# An antibody Fv against a glyoxalase-family protein from Acaryochloris

The target is a glyoxalase/bleomycin resistance protein/dioxygenase: MTSTPKESMAQNQFSGLSPILNVSSIPTSIDYYVNVLGFQKDWDWGDPPTFASVSRDDVCIFLCQGAQGQPGTWISIFVADVDALFIDYKAKGAKIRQAPTNFSWGMREMNIEDPDGHRLRVGSATNEPSDGVPLCED

The starting Fv: VH: EVKLVESGGGLVKPGGSLKLSCTASGIFMGLFVLSWVRQIPEKRLEWVASIQAFLENYYPDSVKGRFTISRDNVRNILYLQMSSLRSEDTALYYCARGTNFQYWGQGTLVTVSS VL: DIVMTQAAFSNPVTLGTSASISCRSTKSVVDELGINNLYWYLQKPGQSPQLLIYQLSYRASGVPDRFSSSGSGTDFTLRISRVEAEDVGVYYCAQNRDDIRTFGGGTKLEIK

The two are predicted to dock like this:
């Protein structure tokens, strides 16, 4: 007993996500994500480049020159130890909008800004009570 | 958890051909750079091919023109087609995921011998 | 191609002491973007290689902080503080400048 449409629906499991960030300069963004945020440059496309990929562990981010989104996009990233990462990012000159803070939804998060105003909410799970500080939106 | 499993190795005569496969459980491989790396019997590691979504595949001169990396995105399978095999191609062949080779399979042995 | 050179053996070390493994390249591994395209891998006996260090100084996830790496554009050192029995294996440096990857010959770490 076979049903091609049902098998196709069962095979439609979502298996990944890669945000595409609108950036003003591919080389500038690669420099920041690689040298400040510890991502690996995977590839770029075009001469001069207009599209690129950076990744760290299972997180992959695409960068697109002036298109496929708007500046100031927010993404959320889960890490094992946000406090250890904060120490490293601060030492490397990351633009930190909010230091690691306990929030009421069970996460300890920091807020990082990239050269185009994109925000990375980087967090680890916590059982500690909220610090009573609002999320930094600007 | 990422798991990579190679298959298709075996004994082949010089001048012969062999096609290796690598499967990954639970992930879409197309977001990542995928590579083949071989380990020559005296423990040397040698990169032999890489593939990514939008760019030409990469090969070192030692295998260029003889080896072809490809993938089946529907089945989530990475391939290495090897042709014009030589005795110096004898090695354990690993697949690897990521530009930094963060994840490796256990390898499949290819032996090229008369 | 950029040739990576390592000695085949390190000096044997006593457990709990520090070890250093050297690697040299024939050309700078630093690209136009200032990225250090240097990597370290460990292959424990009977296992596949595992990533230790990427882009000269970043530890891969799960790698303890007793592993560190430093260097210039052509001379590199992996340091292991407080060597443990599980650190036995062959350490490879590698480079990925210009999309052509090459590995060093590997350095075997031995415990006294």
């Amino acid at each position: 007993m076979t049903s091609t449409p049902k098998e196709s629906m069962a095979q439609n499991q979502f298996s990944g996500l890669s945000p595409i960030l609108n950036v003003s300069s591919i080389p500038t963004s690669i420099d920041y994500y690689v040298n400040v945020l510890g991502f690996q440059k995977d590839w770029d496309w075009g001469d001069p480049p207009t599209f690129a990929s950076v990744s760290r562990d299972d997180v992959c981010i695409f960068l697109c020159q002036g298109a496929q989104g708007q500046p100031g996009t927010w993404i959320s990233i889960f890490v094992a130890d946000v406090d250890a990462l904060f120490i490293d990012y601060k030492a490397k000159g990351a633009k930190i909008r909010q230091a690691p803070t306990n929030f009421s939804w069970g996460m300890r998060e920091m807020n990082i800004e990239d050269p185009d105003g994109h925000r990375l909410r980087v967090g680890s799970a916590t059982n500690e009570p909220s610090d009573g500080v609002p999320l930094c939106e600007d | 958890e990422v798991k990579l499993v190679e298959s298709g190795g075996g004994l082949v005569k010089p001048g012969g051909s062999l096609k290796l496969s690598c499967t990954a459980s639970g992930i879409f491989m197309g977001l990542f750079v995928l590579s083949w790396v071989r380990q020559i019997p005296e423990k040397r590691l040698e990169w032999v091919a890489s593939i990514q979504a939008f760019l030409e595949n990469y090969y070192p001169d030692s295998v260029k023109g003889r080896f072809t990396i490809s993938r089946d995105n529907v089945r989530n399978i990475l391939y290495l087609q090897m042709s014009s095999l030589r005795s110096e191609d004898t090695a354990l062949y690993y697949c690897a995921r990521g530009t930094n080779f963060q994840y490796w399979g256990q390898g499949t042995l290819v032996t090229v011998s008369s | 191609d950029i040739v990576m050179t390592q000695a085949a053996f390190s000096n044997p070390v006593t457990l709990g002491t520090s070890a250093s493994i050297s690697c040299r390249s024939t050309k700078s591994v630093v690209d136009e973007l200032g990225i250090n395209n240097l990597y370290w891998y460990l292959q424990k006996p009977g296992q596949s290689p595992q990533l230790l260090i990427y882009q000269l100084s970043y530890r891969a996830s799960g790698v303890p902080d007793r592993f560190s790496s430093s260097g210039s554009g052509t001379d590199f050192t992996l340091r292991i503080s407080r060597v443990e029995a599980e650190d036995v294996g062959v350490y490879y440096c590698a480079q990925n400048r210009d999309d052509i990857r090459t590995f060093g010959g590997g350095t075997k770490l031995e415990i006294k």

The site centres on the target's Q40–W45 strand, with helical P27, I30 and V34 toward the light chain, and C60, F62 and the acidic D57–D58 loop toward the heavy chain. Numbering runs sequentially along each chain. All structures and outcomes here come from computation, and no affinity has been measured.

## The acidic loop and the flanks of the site

The first design makes heavy-chain Q102L in CDR-H3, where the glutamine hydrogen-bonds to target D57. Predicted affinity is essentially unchanged. Leucine rests against D57, and heavy-chain F32 gains contact with target C60, so the hydrogen bond seems dispensable. The starting Fv remains the current lead.

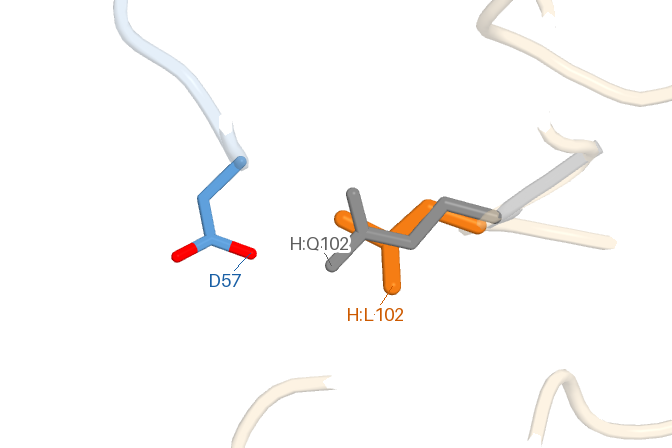
Heavy-chain Q102L beside target D57, with the old side chain gray, the new one orange and target residues blue. The close-ups each come from a single predicted structure, whose polar contacts are dashed; a bond that most other predictions lack is treated as absent in the text.

Next comes heavy-chain Q52W + light-chain Y54W. The glutamine lies against target W43, while the framework tyrosine hydrogen-bonds to target R56 and the G38 backbone. This design is predicted to bind far more weakly, and the model cannot place it reliably. Either tryptophan could be too bulky.

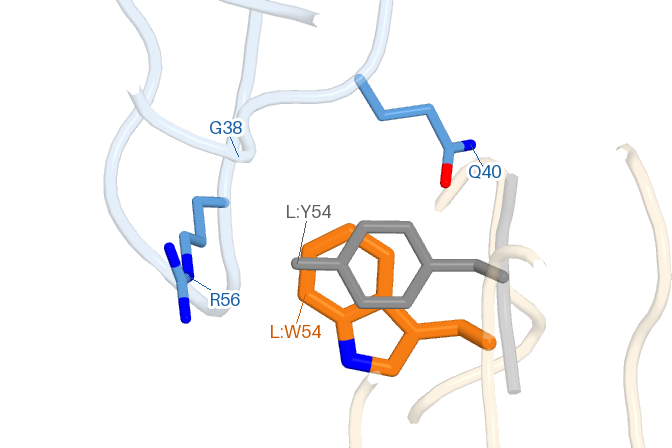
Light-chain Y54W with target G38, Q40 and R56.

Light-chain G34F replaces a CDR-L1 glycine that only grazes target N35. Predicted affinity is far lower, with no trustworthy complex to inspect. The loop may need glycine's backbone freedom, or may lack room for a ring.

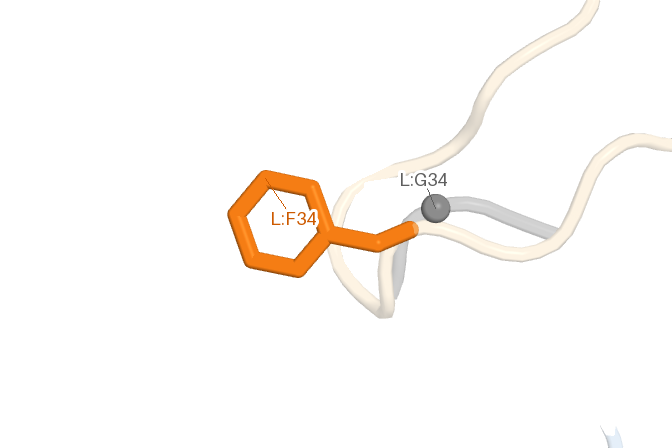
Light-chain G34F, with no target residue near enough to draw.

## The strand face and its edges

Heavy-chain L31P + T99N changes a leucine lying on target F62 and a threonine that touches target Q40 and hydrogen-bonds to D42. The pair is predicted to bind more tightly and becomes the current lead. Proline covers target C60 and F62, and its backbone hydrogen-bonds to W43. Asparagine bonds to the target backbone at K41 and D42. A stiffer CDR-H1 and an amide suited to an exposed strand could each contribute.

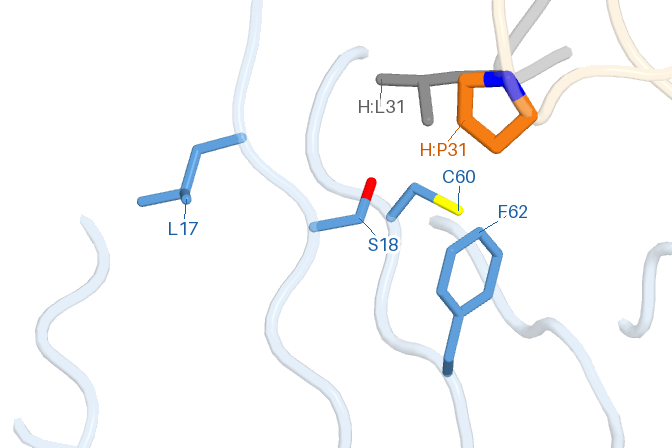
Heavy-chain L31P among target L17, S18, C60 and F62.

Light-chain Y54N + Y58F alters two tyrosines: Y54 bonds to target G38 and R56, while Y58 bonds to the target N35 backbone and leans on G38 and K92. Predicted affinity is much lower, and the binding geometry is uncertain. Both hydroxyls disappear together, so I cannot assign the loss to either.

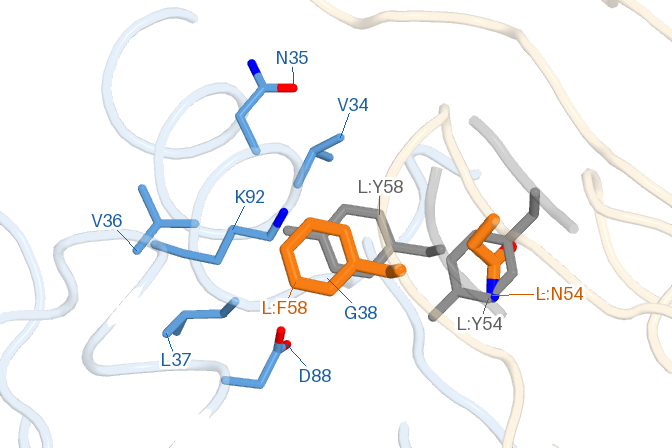
Light-chain Y54N + Y58F near target V34, N35, G38 and K92.

Heavy-chain F32N swaps out the CDR-H1 ring that sits on target S55 and D58. The design is predicted to bind far more weakly. No dependable model emerges, but this edit stands alone, and a small polar amide presumably cannot replace the ring's packing.

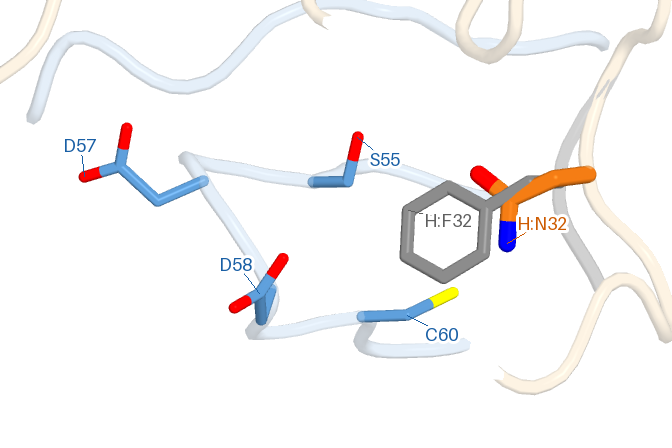
Heavy-chain F32N with target S55, D57, D58 and C60.

In heavy-chain Q52N + light-chain L33F, the glutamine contacts target W43 and the leucine contacts target P27 and I30. Predicted affinity is higher, making this the current lead. Asparagine still touches W43, while phenylalanine keeps the leucine's partners and extends to target K41, D44 and P49. Heavy-chain N100 also gains a hydrogen bond to target Q40. Better filling of the patch around I30 is an attractive explanation, though the edits are not separated.

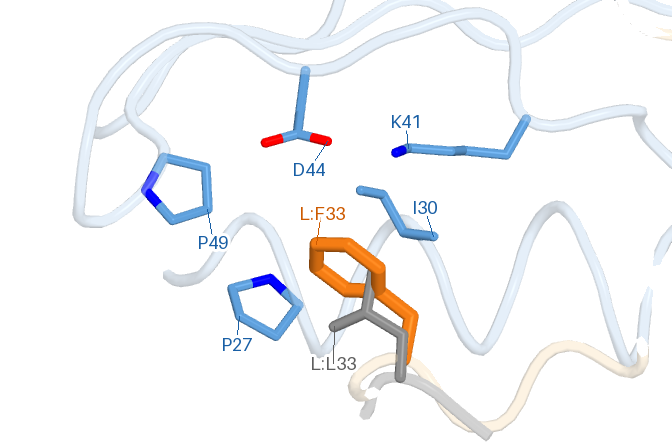
Light-chain L33F among target P27, I30, K41, D44 and P49.

Heavy-chain F28I + F32H changes the rings lying on target S15 and G16, and on S55 and D58, respectively. The prediction is for much weaker binding. Isoleucine retains only S15, and histidine makes no lasting contact. Together with F32N, this suggests that position 32 needs a large nonpolar ring, although F28I may add to the loss.

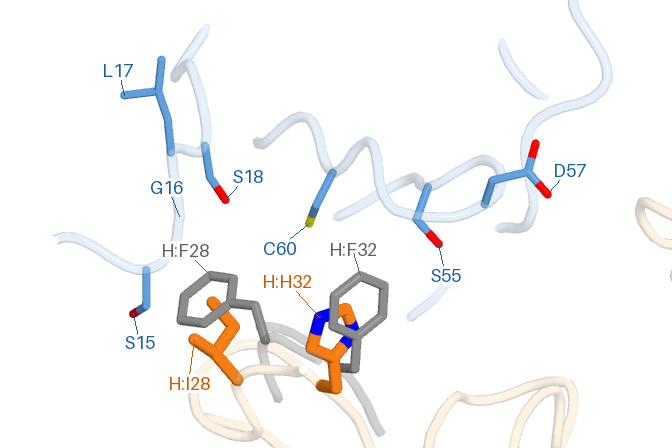
Heavy-chain F28I + F32H near target S15, G16, S55 and C60.

Heavy-chain N100Q + light-chain Y54N edits two neighbours of target Q40. The asparagine hydrogen-bonds to it, and the tyrosine packs against it while bonding to target G38 and R56. Predicted affinity is far lower. The longer glutamine loses its Q40 bond; light-chain N54 makes one but reaches neither G38 nor R56. Heavy-chain N99 also loses its bond to the target D42 backbone. This polar network appears sensitive to side-chain length.

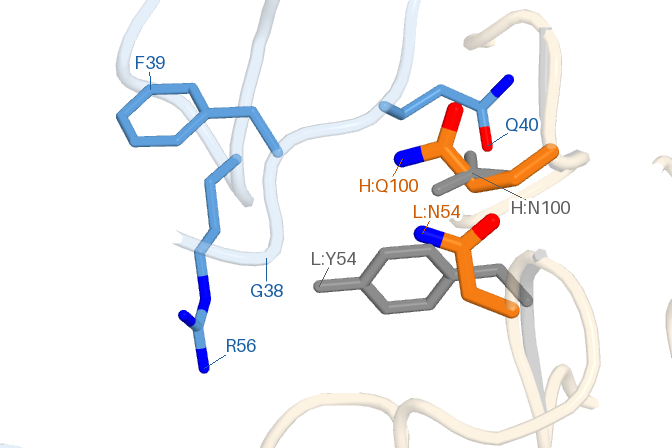
Heavy-chain N100Q + light-chain Y54N around target G38, F39, Q40 and R56.

## CDR-H2 and the light-chain rim

Heavy-chain F54I + light-chain Y58T replaces a phenylalanine touching target W43, W45 and F51, and a tyrosine bonded to the target backbone at N35 and G38. This design is predicted to bind more tightly and takes over as the current lead. Isoleucine keeps both tryptophans, and threonine just brushes G38. Elsewhere, heavy-chain F32 reaches target C60 and heavy-chain R97 bonds to the target D57 backbone, while heavy-chain P31 loses its W43 bond. The edited residues' contacts do not explain the gain; smaller side chains may let the Fv settle differently.

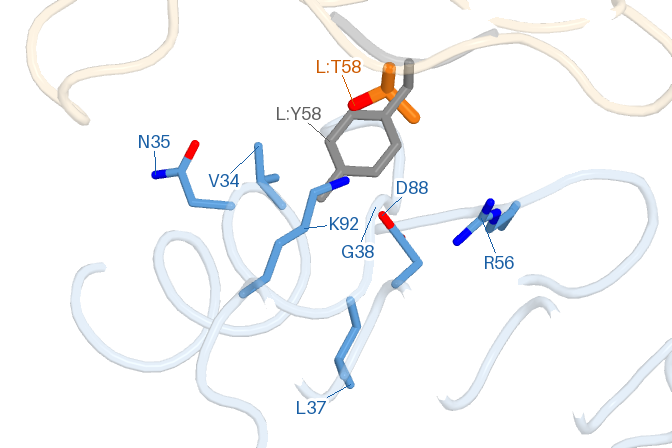
Light-chain Y58T near target V34, N35, G38 and K92.

Heavy-chain Y58F removes a hydroxyl from a CDR-H2 residue with no persistent target contact. Predicted affinity stays about level, and the edit is not kept. Phenylalanine also stays clear of the target, which probably explains the indifference.

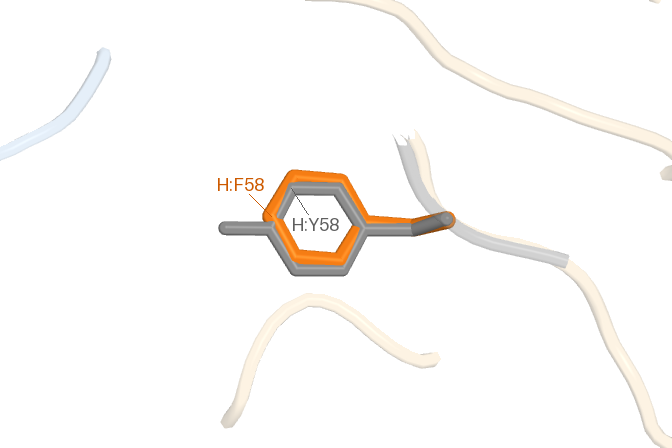
Heavy-chain Y58F, with no target residue within drawing range.

Heavy-chain Y103T + light-chain Y54N removes one tyrosine bonded to target D58 and another that bonds to the target G38 backbone and packs against Q40. Binding is predicted to be far weaker. Threonine loses touch with the target, asparagine scarcely reaches Q40, and heavy-chain N99 and light-chain Q55 each lose a bond to the strand's backbone. Every design replacing light-chain Y54 has fared poorly, which implicates it, though always alongside another edit.

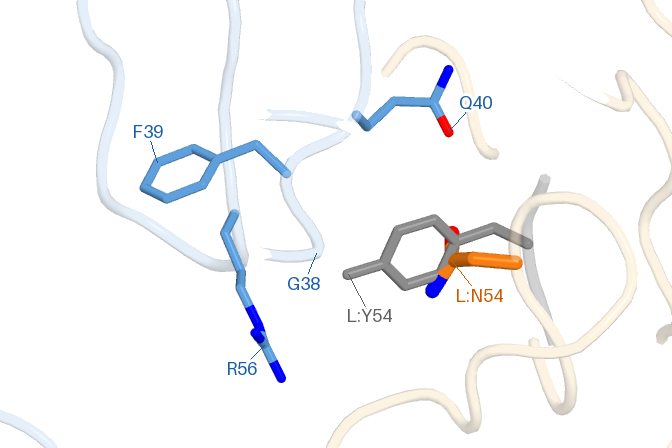
Light-chain Y54N with target G38, F39, Q40 and R56.

## Around D57 and along the central strand

Heavy-chain F32V + light-chain S61Q changes the ring on target S55, D58 and C60, and a serine bonded to target D57. Predicted affinity is again much lower, and the complex cannot be modelled with confidence. Valine is nonpolar but probably too short to replace the ring; the glutamine's share is unknown.

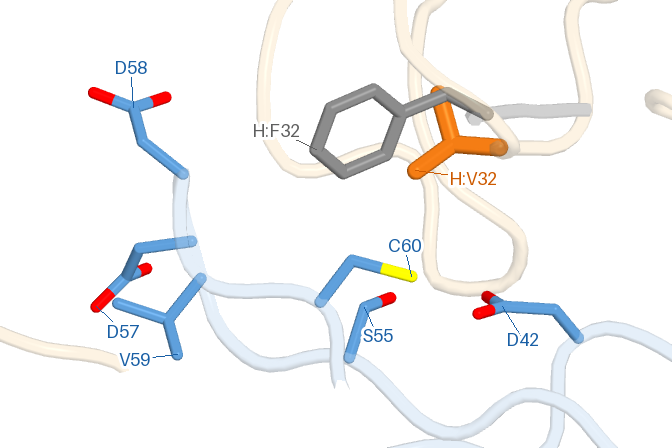
Heavy-chain F32V near target S55, D57, D58 and C60.

In heavy-chain N99G + light-chain T58N, the asparagine bonds to the target backbone at K41 and D42, while the threonine only skims target G38. The pair is predicted to bind more weakly. Glycine bonds to D42 through its own backbone but gives up the K41 bond and the packing, and light-chain N58 makes only glancing contacts. Losing the heavy-chain amide seems the likelier cause.

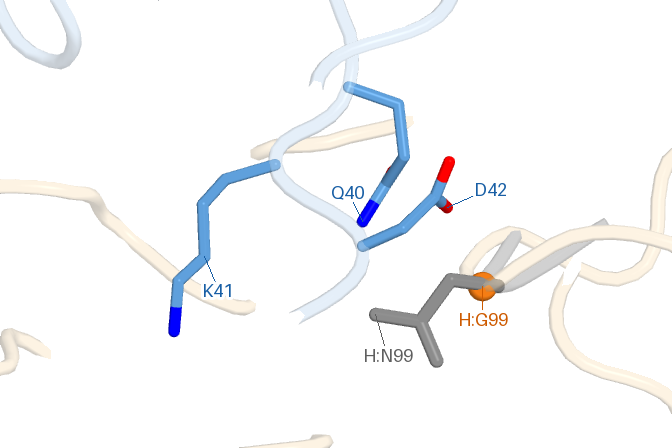
Heavy-chain N99G beside target Q40, K41 and D42.

Heavy-chain G98N adds a side chain at a CDR-H3 position with no stable target contact. Predicted affinity is higher, and this becomes the current lead. The asparagine hydrogen-bonds to the target D57 backbone, a likely source of the gain from this lone edit. The gain comes despite light-chain E32 now lying near the like-charged target D44.

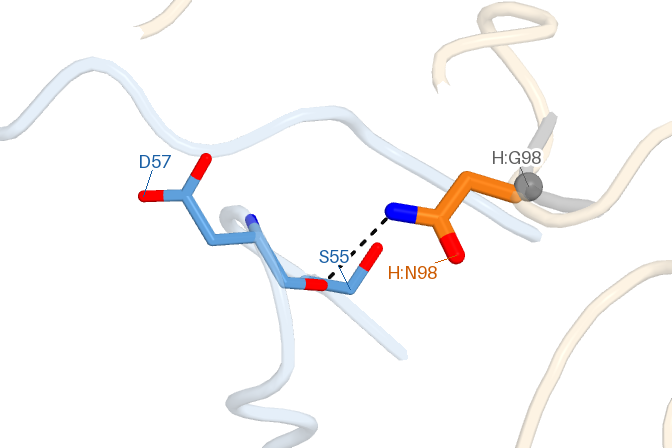
Heavy-chain G98N with target S55 and D57.

Light-chain F33M + Q55R changes the ring spanning target P27, I30, K41, D44 and P49, and a glutamine bonded to target Q40 and the F39 and K41 backbone. The design is predicted to bind far more weakly. Methionine loses D44 and P49. Arginine keeps the F39 bond but turns toward target V34 and G38, leaving Q40 and K41. Reduced packing and a disrupted polar network could both matter.

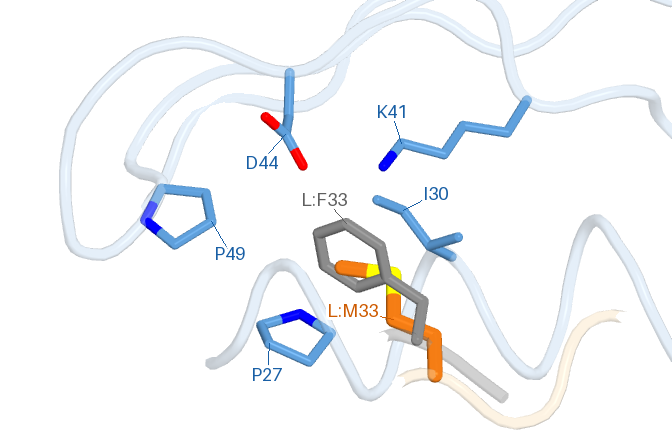
Light-chain F33M among target P27, I30, K41, D44 and P49.

## What the target favors

The best design carries heavy-chain L31P + Q52N + F54I + G98N + T99N and light-chain L33F + Y58T. Its interface is confidently modelled, and its predicted affinity is far higher than the starting Fv's.

Its sequence is: VH: EVKLVESGGGLVKPGGSLKLSCTASGIFMGPFVLSWVRQIPEKRLEWVASINAILENYYPDSVKGRFTISRDNVRNILYLQMSSLRSEDTALYYCARNNNFQYWGQGTLVTVSS VL: DIVMTQAAFSNPVTLGTSASISCRSTKSVVDEFGINNLYWYLQKPGQSPQLLIYQLSTRASGVPDRFSSSGSGTDFTLRISRVEAEDVGVYYCAQNRDDIRTFGGGTKLEIK

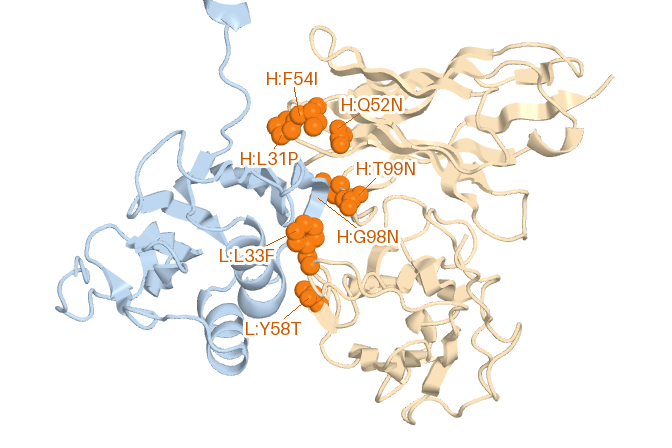
The final complex, with the target pale blue, the binder pale orange and side chains that differ from the start as orange spheres.

The predictions favor a polar centre with nonpolar packing on either side. Along target F39–D42, they favor hydrogen-bonding amides at heavy-chain N99 and N100 and light-chain Q55, with tyrosine at light-chain 54. At target D57 and D58, heavy-chain R97 supplies a salt bridge and heavy-chain N98 and Y103 add hydrogen bonds; of these, only N98 is tested alone.

For packing, they favor phenylalanine at heavy-chain 32, beside proline at 31, over target C60, and phenylalanine at light-chain 33 over target P27, I30 and P49. Compact heavy-chain N52 and I54 suffice at target W43 and W45, as does threonine at light-chain 58. Heavy-chain 58 and 102 tolerate the edits tried.

The clearest things to avoid are replacing heavy-chain F32 with something smaller or polar and putting a ring at light-chain G34. Evidence from paired edits also argues against replacing light-chain Y54 or lengthening or removing the amides along the central strand.